# Interface variants of an antibody Fv against a glutaredoxin domain-containing protein

The starting design was an antibody Fv modelled against a glutaredoxin domain-containing protein, with both variable domains in contact.

Target sequence: MTEITSITDWKKNIMDSNFLLLITKESCEDCREVERYLENHDYRIDEYDIKKINLDNLESKKLIESMEWIKIEVDYVPFWSLIIDSIRVKSIKGNIELVKEIL

Starting design: VH: QVQLVQSGAEVKKPGSSVKVSCKASGGTSNKYIMHWVRQAPGQGLEWMGGIVPKYGKADYNQRFKGRVTITADESTSTAYMELSSLRSEDTAVYYCARRPLGGRNSPVLRYWGQGTLVTVSS VL: DIVMTQTPLSLSVTPGQPASISCRSSQSLVLSKYPTALHWYLQKPGQSPQLLIYFVSNRASGVPDRFSGSGSGTDFTLKISRVEAEDVGVYYCMQQLQFLATFGQGTKLEIK

Backbone model:
């Protein structure tokens, strides 16, 4: 599963493809369960690859700080956003079952 | 292949609103952004915003935030740009534009509508 | 916002002579392992803009090979090896490093 850790990587990923963004934390057990599920499904749901931002990864600090919407919207993990044509078009909080509601 | 046909010219008074339409045909996708760009007489091009029609999610140039609303009707393959609280400096030609189908999410504006002149005068 | 600055703003050229238009960005447009999103458009009198060059140096379909683009980082150039009467119009560079696109102020090309 691709982890996005820099502003440069973010820009590249949103300009290259449509994908599902998964936001996680290290202390999140539900996030670990989600990641185990994704490993067994080639890190894909429907037509979308999954790409991750880990809020506790120190290498990602500048990226996370540049994303003001994370502070406002991400009050629960796992958190999902659908990225279409470089735009974050839909979001949902929770486990794998709920992701289908935003596809 | 892709055609973008816009609504006709409009004359508006200051303080009113205008809504310009852009109908897409020929090899389009509802997951591709419809962009809106304007051009004041004798001036350069200015990007206003865009929408992904399938999801109805729009994003805007901050210069226009609060005055511009971009929407889409997927059933008719038509996008709309509405600009409110019109001022004389909003007199411009308004264009819709799109990137080619396929490939990466390219920011290349390959296809342009014919333009819609909006004149704001008392 | 990334500011795009074009020079010259106006250019008067004898038919058959070369022309060169510069475009400078206020910050680097480089993304590692990604094509530089710097594009050129021509707007002929009374027409919508048309794509000339995309990703710095690629000619759009139907664009004559007398048009070429080059550059990197913050400095980009559009060249016309031999100007023809049909080349009259306003030339714009555009960056789209992110969703927010910005255009240069334009370069008007006229025939002497």
């Amino acid at each position: 599963m691709t982890e996005i850790t820099s502003i440069t990587d973010w820009k590249k990923n949103i300009m290259d493809s449509n994908f599902l963004l998964l936001i996680t934390k290290e202390s999140c057990e539900d996030c670990r369960e989600v990641e185990r599920y994704l490993e067994n499904h080639d890190y894909r749901i429907d037509e979308y690859d999954i790409k991750k931002i880990n809020l506790d990864n120190l290498e990602s600090k500048k990226l996370i700080e540049s994303m003001e919407w994370i502070k406002i919207e991400v009050d629960y993990v796992p958190f999902w956003s659908l990225i279409i044509d470089s735009i974050r078009v839909k979001s949902i909080k929770g486990n794998i079952e709920l992701v289908k509601e935003i596809l | 292949q892709v055609q973008l046909v816009q609504s006709g010219a409009e004359v508006k008074k200051p303080g009113s609103s205008v809504k310009v339409s852009c109908k897409a045909s020929g090899g389009t996708s509802n997951k591709y952004i419809m962009h809106w760009v304007r051009q004041a007489p004798g001036q350069g091009l200015e990007w206003m915003g865009g929408i992904v029609p399938k999801y109805g999610k729009a994003d805007y140039n901050q210069r226009f935030k609060g005055r511009v609303t971009i929407t889409a009707d997927e059933s008719t393959s038509t996008a709309y740009m509405e600009l409110s609280s019109l001022r004389s400096e909003d007199t411009a030609v308004y264009y819709c534009a799109r990137r080619p189908l396929g490939g990466r999410n390219s920011p290349v504006l390959r296809y342009w509508g014919q333009g819609t002149l909006v004149t704001v005068s008392s | 916002d990334i500011v795009m600055t074009q020079t010259p703003l106006s250019l008067s050229v004898t038919p058959g002579q070369p022309a060169s238009i510069s475009c400078r960005s206020s910050q680097s447009l480089v993304l590692s392992k990604y094509p530089t999103a710097l594009h050129w458009y021509l707007q002929k009198p009374g027409q919508s803009p048309q794509l000339l060059i995309y990703f710095v140096s690629n000619r759009a379909s139907g664009v004559p090979d007398r048009f070429s683009g080059s550059g990197s980082g913050t400095d980009f150039t559009l060249k016309i090896s031999r100007v023809e009467a049909e080349d009259v119009g306003v030339y714009y560079c555009m960056q789209q490093l992110q969703f927010l696109a910005t255009f240069g102020q334009g370069t008007k090309l006229e025939i002497k």

All structures and changes in binding were computed, and none was tested by experiment. Numbering is sequential along each chain; binder residues carry the prefix VH or VL, and unprefixed residues belong to the target.

VH Ile33, VH Val52, VH Tyr55, VH Lys57 and VL Phe99 lay against the target strands and loop spanning Leu82 to Lys90, where VH Arg99 formed a salt bridge with Asp85. CDR-H3 and CDR-L1 met the partly helical stretch from Thr8 to Asn18. Each mutant was made from, and compared with, the best design so far, here called the working design.

## 1. VL L31I

VL Leu31, which rested against Thr8 and Lys11 from CDR-L1, was replaced by isoleucine. Predicted binding stayed about where it was, and the replacement was not kept. The isoleucine touched Met15 instead, suggesting that a similar aliphatic side chain could find comparable packing nearby.

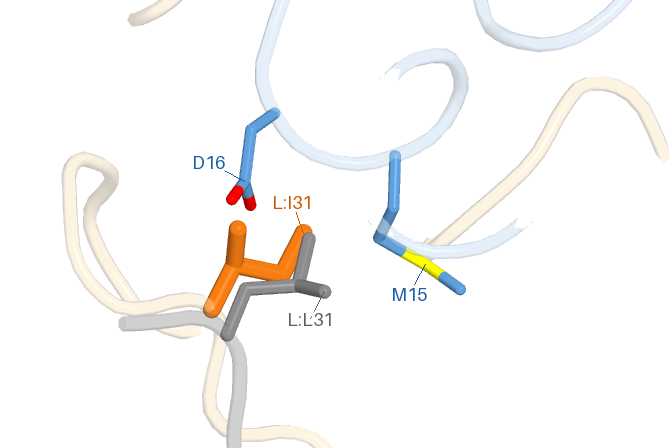
VL L31I near Met15 and Asp16, with the old binder laid onto the new pose, the old side chain gray, the new one orange and target residues blue. Only one of the repeated predictions is pictured each time, with dashes for its possible hydrogen bonds; the text goes by what most predictions agree on, which may be fewer bonds.

## 2. VL L31Y

The same leucine, beside Thr8 and Lys11, was changed to tyrosine. After L31Y, the binder was expected to bind far more loosely, and leucine was retained. No reliable binding pose emerged, so a poor fit of the larger ring could only be conjectured.

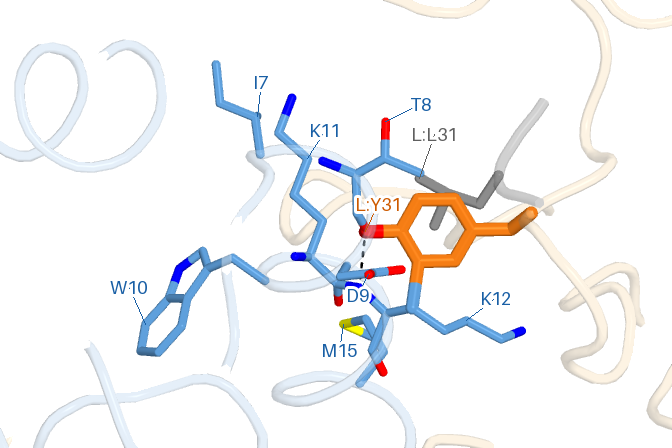
VL L31Y with target residues Ile7 to Lys12 and Met15.

## 3. VH K31Y

Tyrosine replaced VH Lys31 in CDR-H1, which had formed a salt bridge with Glu47, hydrogen-bonded to Tyr48 and touched Ile84. The replacement reduced predicted affinity and was dropped. Tyrosine kept only the Ile84 contact, and added packing between VH Arg99 and Asp85 apparently could not offset the lost polar interactions.

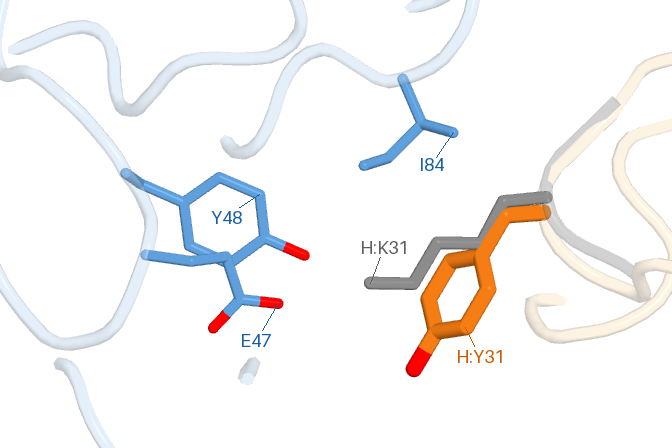
VH K31Y with target residues Glu47, Tyr48 and Ile84.

## 4. VH R104E

VH Arg104 in CDR-H3, the salt-bridge partner of Asp16, became glutamate. This mutant was predicted to bind far more loosely and was set aside. It could not be placed on the target with confidence, although repulsion between the new carboxylate and Asp16 was a plausible cause.

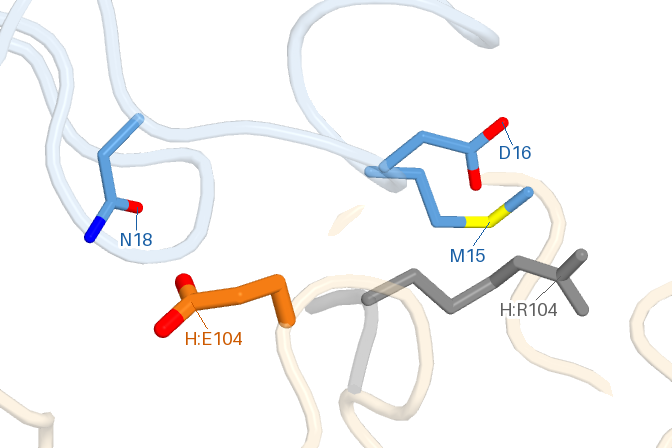
VH R104E with target residues Met15, Asp16 and Asn18.

## 5. VH R104S

The arginine paired with Asp16 was next replaced by serine. Computed binding stayed roughly level, and the working design was unchanged. Serine scarcely reached Asp16, implying that the salt bridge was dispensable and that glutamate had suffered from its negative charge.

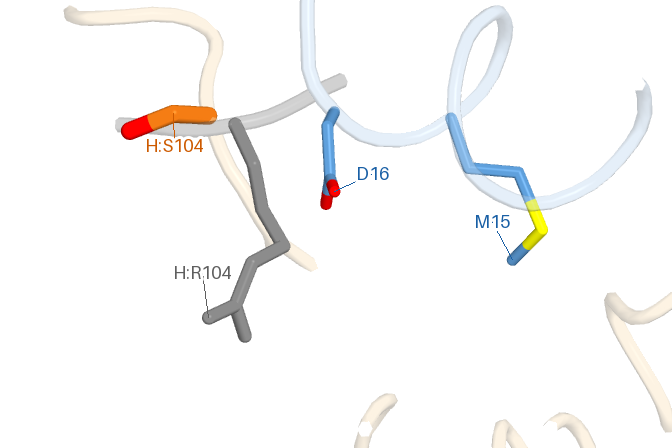
VH R104S with target residues Met15 and Asp16.

## 6. VL Y34R

VL Tyr34 in CDR-L1, which lay against Lys12 and Asp16, was changed to arginine. After Y34R, the binder was expected to bind more tightly, and it became the working design.

The pose shifted, with arginine hydrogen-bonding to the Met15 backbone and contacting Asp16 and Ser17. The VL Ser32 backbone gained a hydrogen bond to Asp16 and VL Phe99 reached Asp85, although VL Lys33 approached the like-charged Lys51. A flexible, positive donor probably suited the exposed carbonyls and acidic residue at this helix end.

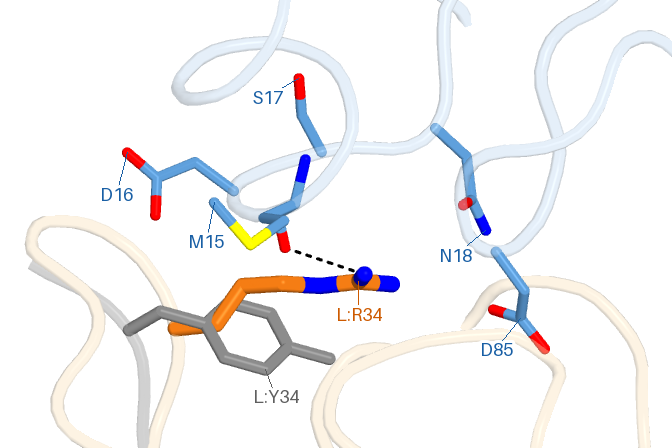
VL Y34R with target residues Met15 to Asn18 and Asp85, the old binder laid onto the new pose.

## 7. VH V52I/VL Q98G

Isoleucine replaced VH Val52 in CDR-H2, which grazed Val89, while glycine replaced VL Gln98 in CDR-L3, which contacted Met15 and Ser86. The pair enhanced predicted affinity and was carried forward.

The isoleucine packed against Ile87, whereas the glycine only brushed Met15, Asp85 and Ser86. The backbones of VL Lys33 and VL Phe99 gained hydrogen bonds to Asp16 and Ser86, respectively. Some contacts were lost, including a hydrogen bond from VH Tyr55 to the backbone of target Ile102. Better hydrophobic packing or a freer CDR-L3 may have helped, but neither replacement was examined alone.

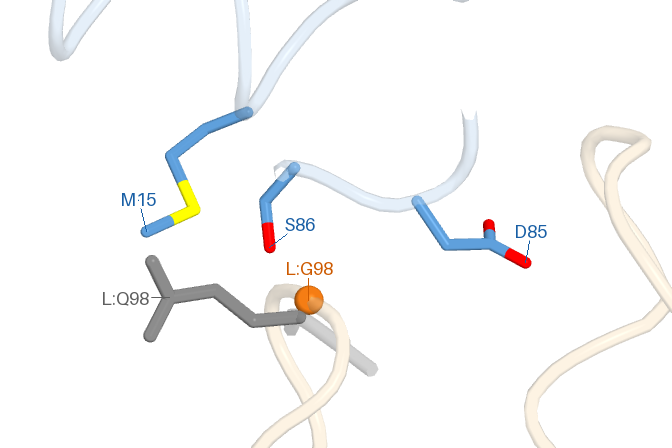
VL Q98G with target residues Met15, Asp85 and Ser86.

## 8. VL L31W

VL Leu31, now resting on Met15, was replaced by tryptophan. This mutant was modelled as binding more loosely and was discarded. Tryptophan still touched Met15, but VL Ser32 and VL Lys33 lost their backbone hydrogen bonds to Asp16, and VL Arg34 left Ser17. The bulky ring probably displaced the loop.

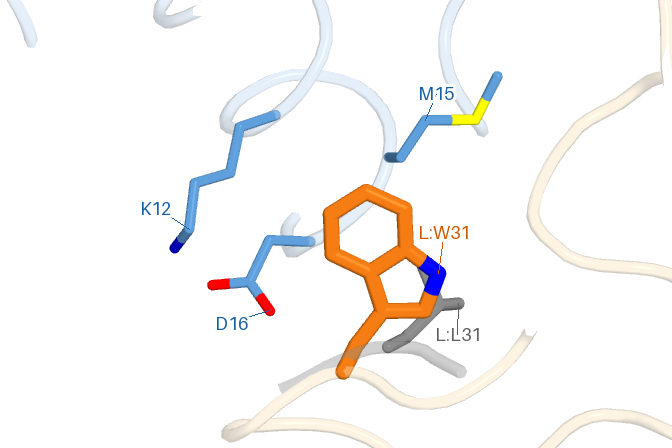
VL L31W with target residues Lys12, Met15 and Asp16.

## 9. VH G56D

VH Gly56 in CDR-H2, which had no persistent target contact, became aspartate. Predicted binding hardly moved, and glycine stayed. Aspartate likewise found no lasting partner, which presumably explained the tolerance.

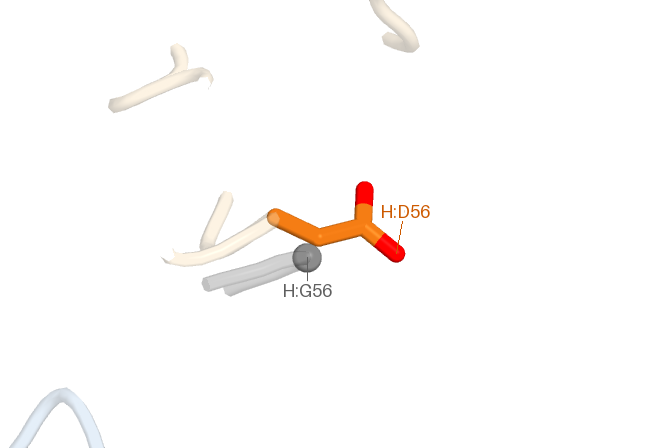
VH G56D, with no target residue close enough to be drawn.

## 10. VL S32T

Threonine replaced VL Ser32 in CDR-L1, which hydrogen-bonded to Asp16 through both backbone and side chain. After S32T, the binder was expected to bind much as before, and serine was retained. Only the backbone bond survived, suggesting that the side-chain bond contributed little.

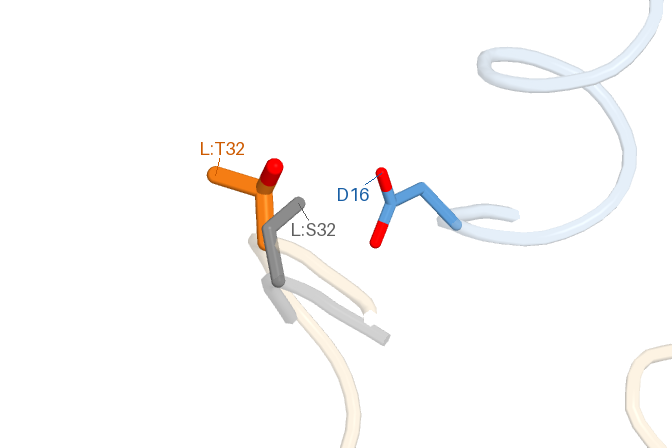
VL S32T with target residue Asp16.

## 11. VL L31G

VL Leu31, still against Met15, was changed to glycine. The replacement reduced computed affinity and was not adopted. Glycine only skimmed Asp16, and the VL Lys33 backbone bond to that residue disappeared. New contacts elsewhere, including VL Leu97 with Met15, apparently did not compensate. Together, the replacements at this position pointed to a preference for a medium-sized aliphatic side chain.

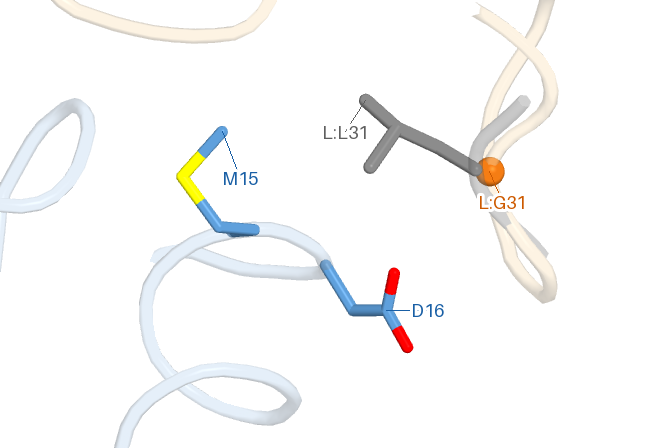
VL L31G with target residues Met15 and Asp16.

## 12. VH G102Y

VH Gly102 in CDR-H3, whose backbone hydrogen-bonded to Asp85, was replaced by tyrosine. This mutant was predicted to bind more tightly and became the working design. Tyrosine made only marginal contact with Tyr48 and Ile84, the backbone bond was gone, and VH Leu101 no longer touched Ile84. The contacts did not explain the gain.

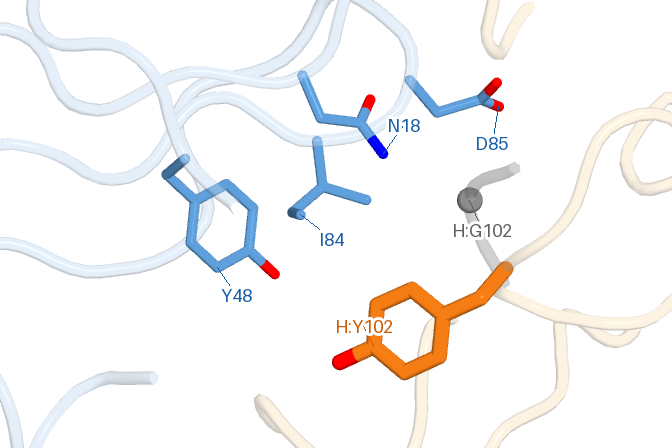
VH G102Y with target residues Asn18, Tyr48, Ile84 and Asp85.

## 13. VL R34W

Tryptophan replaced VL Arg34, which by then hydrogen-bonded to Asn18 and the backbones of Met15 and Asp16 while lying against Asp16 and Ser17. Predicted binding fell sharply, and arginine was kept.

Tryptophan preserved the Asp16 and Ser17 contacts but lost the bonds to Met15 and Asn18. VH Ile33 also parted from Asp85, and VL Lys33 moved away from Lys51. As with the original tyrosine, an aromatic ring seemed a poor substitute for a charged group able to donate several hydrogen bonds.

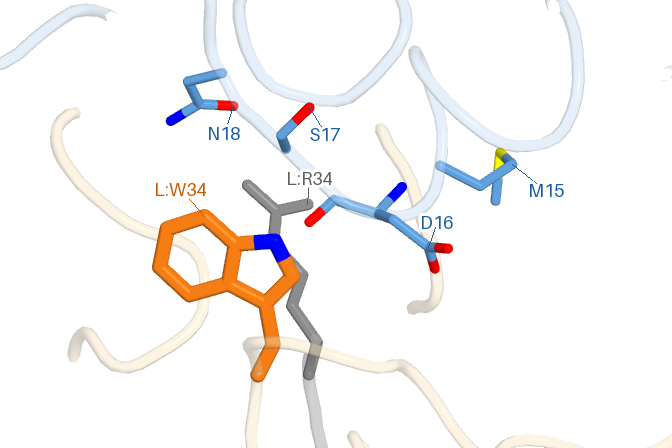
VL R34W with target residues Met15, Asp16, Ser17 and Asn18.

## 14. VH P107R

VH Pro107 in CDR-H3, which made no sustained contact with the target, became arginine. After P107R, the binder was expected to bind more tightly, and the replacement was carried forward.

Arginine formed a salt bridge with Asp85 and a hydrogen bond to the Met15 backbone, probably helping by engaging both parts of the site at once. VH Ile52 and VH Tyr55 picked up packing against Ile87 and Ile84, respectively. VL Arg34 lost its Ser17 and Asn18 contacts, which therefore appeared inessential.

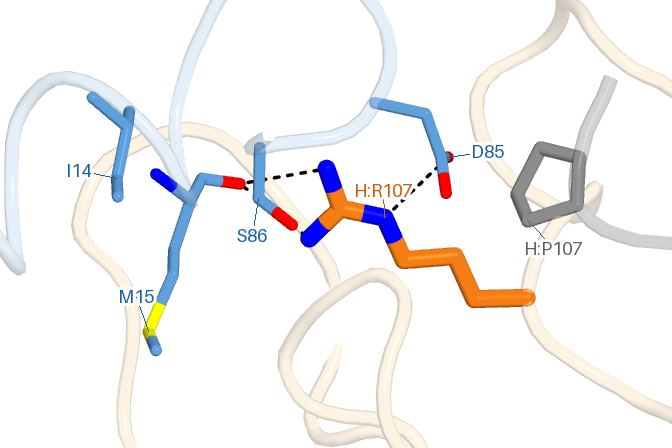
VH P107R with target residues Ile14, Met15, Asp85 and Ser86.

## 15. VL S32N

VL Ser32, now bonded to Asp16 through its backbone alone, was changed to asparagine. The replacement was essentially neutral for predicted affinity and was not kept. The bond persisted, as was reasonable for a main-chain interaction.

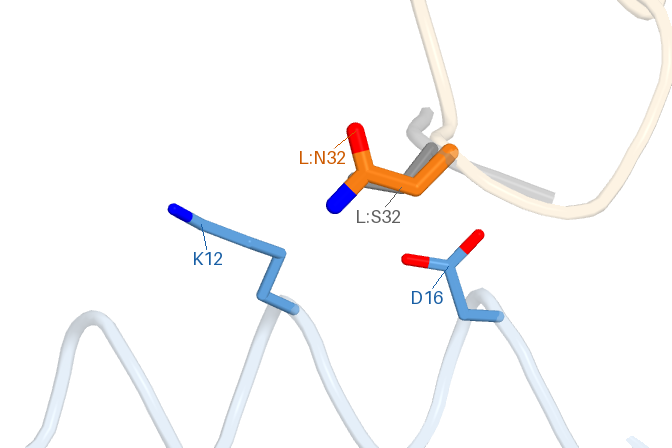
VL S32N with target residues Lys12 and Asp16.

## 16. VL S32R

The same serine, with its backbone bond to Asp16, was replaced by arginine. This mutant was modelled as binding much like the working design, which stayed unchanged. Arginine kept that bond and added no contact, again suggesting that the side chain mattered little.

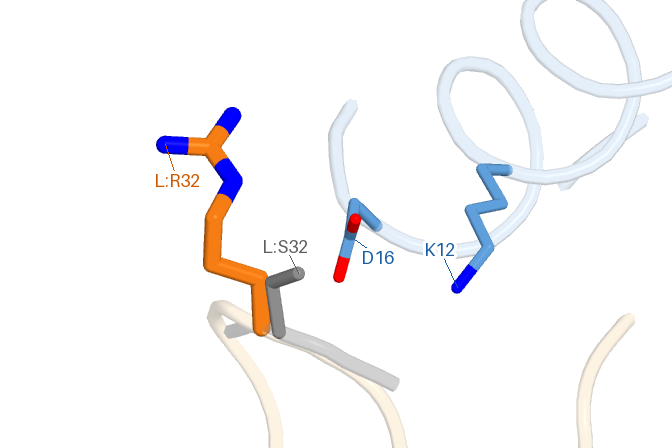
VL S32R with target residues Lys12 and Asp16.

## The final design and the target's preferences

The best design combined VH V52I/G102Y/P107R with VL Y34R/Q98G. It was predicted to bind far better than the starting design, and its interface was modelled with confidence.

Final design: VH: QVQLVQSGAEVKKPGSSVKVSCKASGGTSNKYIMHWVRQAPGQGLEWMGGIIPKYGKADYNQRFKGRVTITADESTSTAYMELSSLRSEDTAVYYCARRPLYGRNSRVLRYWGQGTLVTVSS VL: DIVMTQTPLSLSVTPGQPASISCRSSQSLVLSKRPTALHWYLQKPGQSPQLLIYFVSNRASGVPDRFSGSGSGTDFTLKISRVEAEDVGVYYCMQQLGFLATFGQGTKLEIK

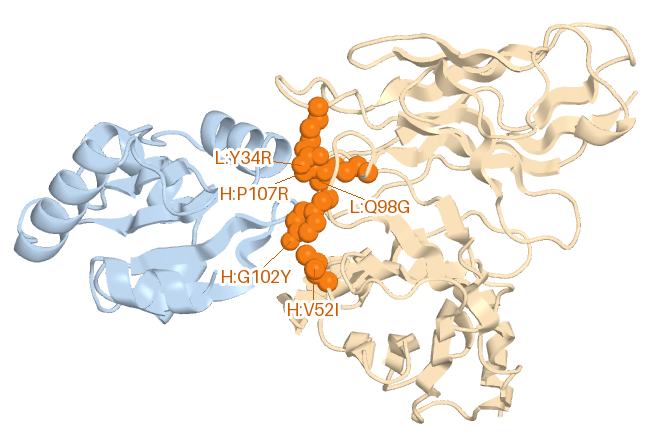
The final complex, with the target pale blue, the binder pale orange and side chains that differ from the start shown as orange spheres.

The predictions favored positive hydrogen-bond donors facing the helix end at Met15 and Asp16 and the loop at Asp85. VL Arg34 served the helix, VH Arg99 the loop, and VH Arg107 both. Along the strands, the favored design presented nonpolar surfaces: VH Ile52 and VL Phe99 against Ile87, and VH Tyr55 across Leu82, Ile84, Val89 and Lys90.

A medium aliphatic residue was preferred at VL 31, beside the backbone bonds from VL 32 and VL 33 to Asp16. Tyrosine was favored at VH 102 for unclear reasons, and glycine at VL 98 was supported only together with VH Ile52. VL 32 and VH 56 tolerated the replacements tried. The predictions argued against aromatics or glycine at VL 31, aromatics at VL 34, tyrosine in place of VH Lys31, and a negative charge at VH 104 near Asp16.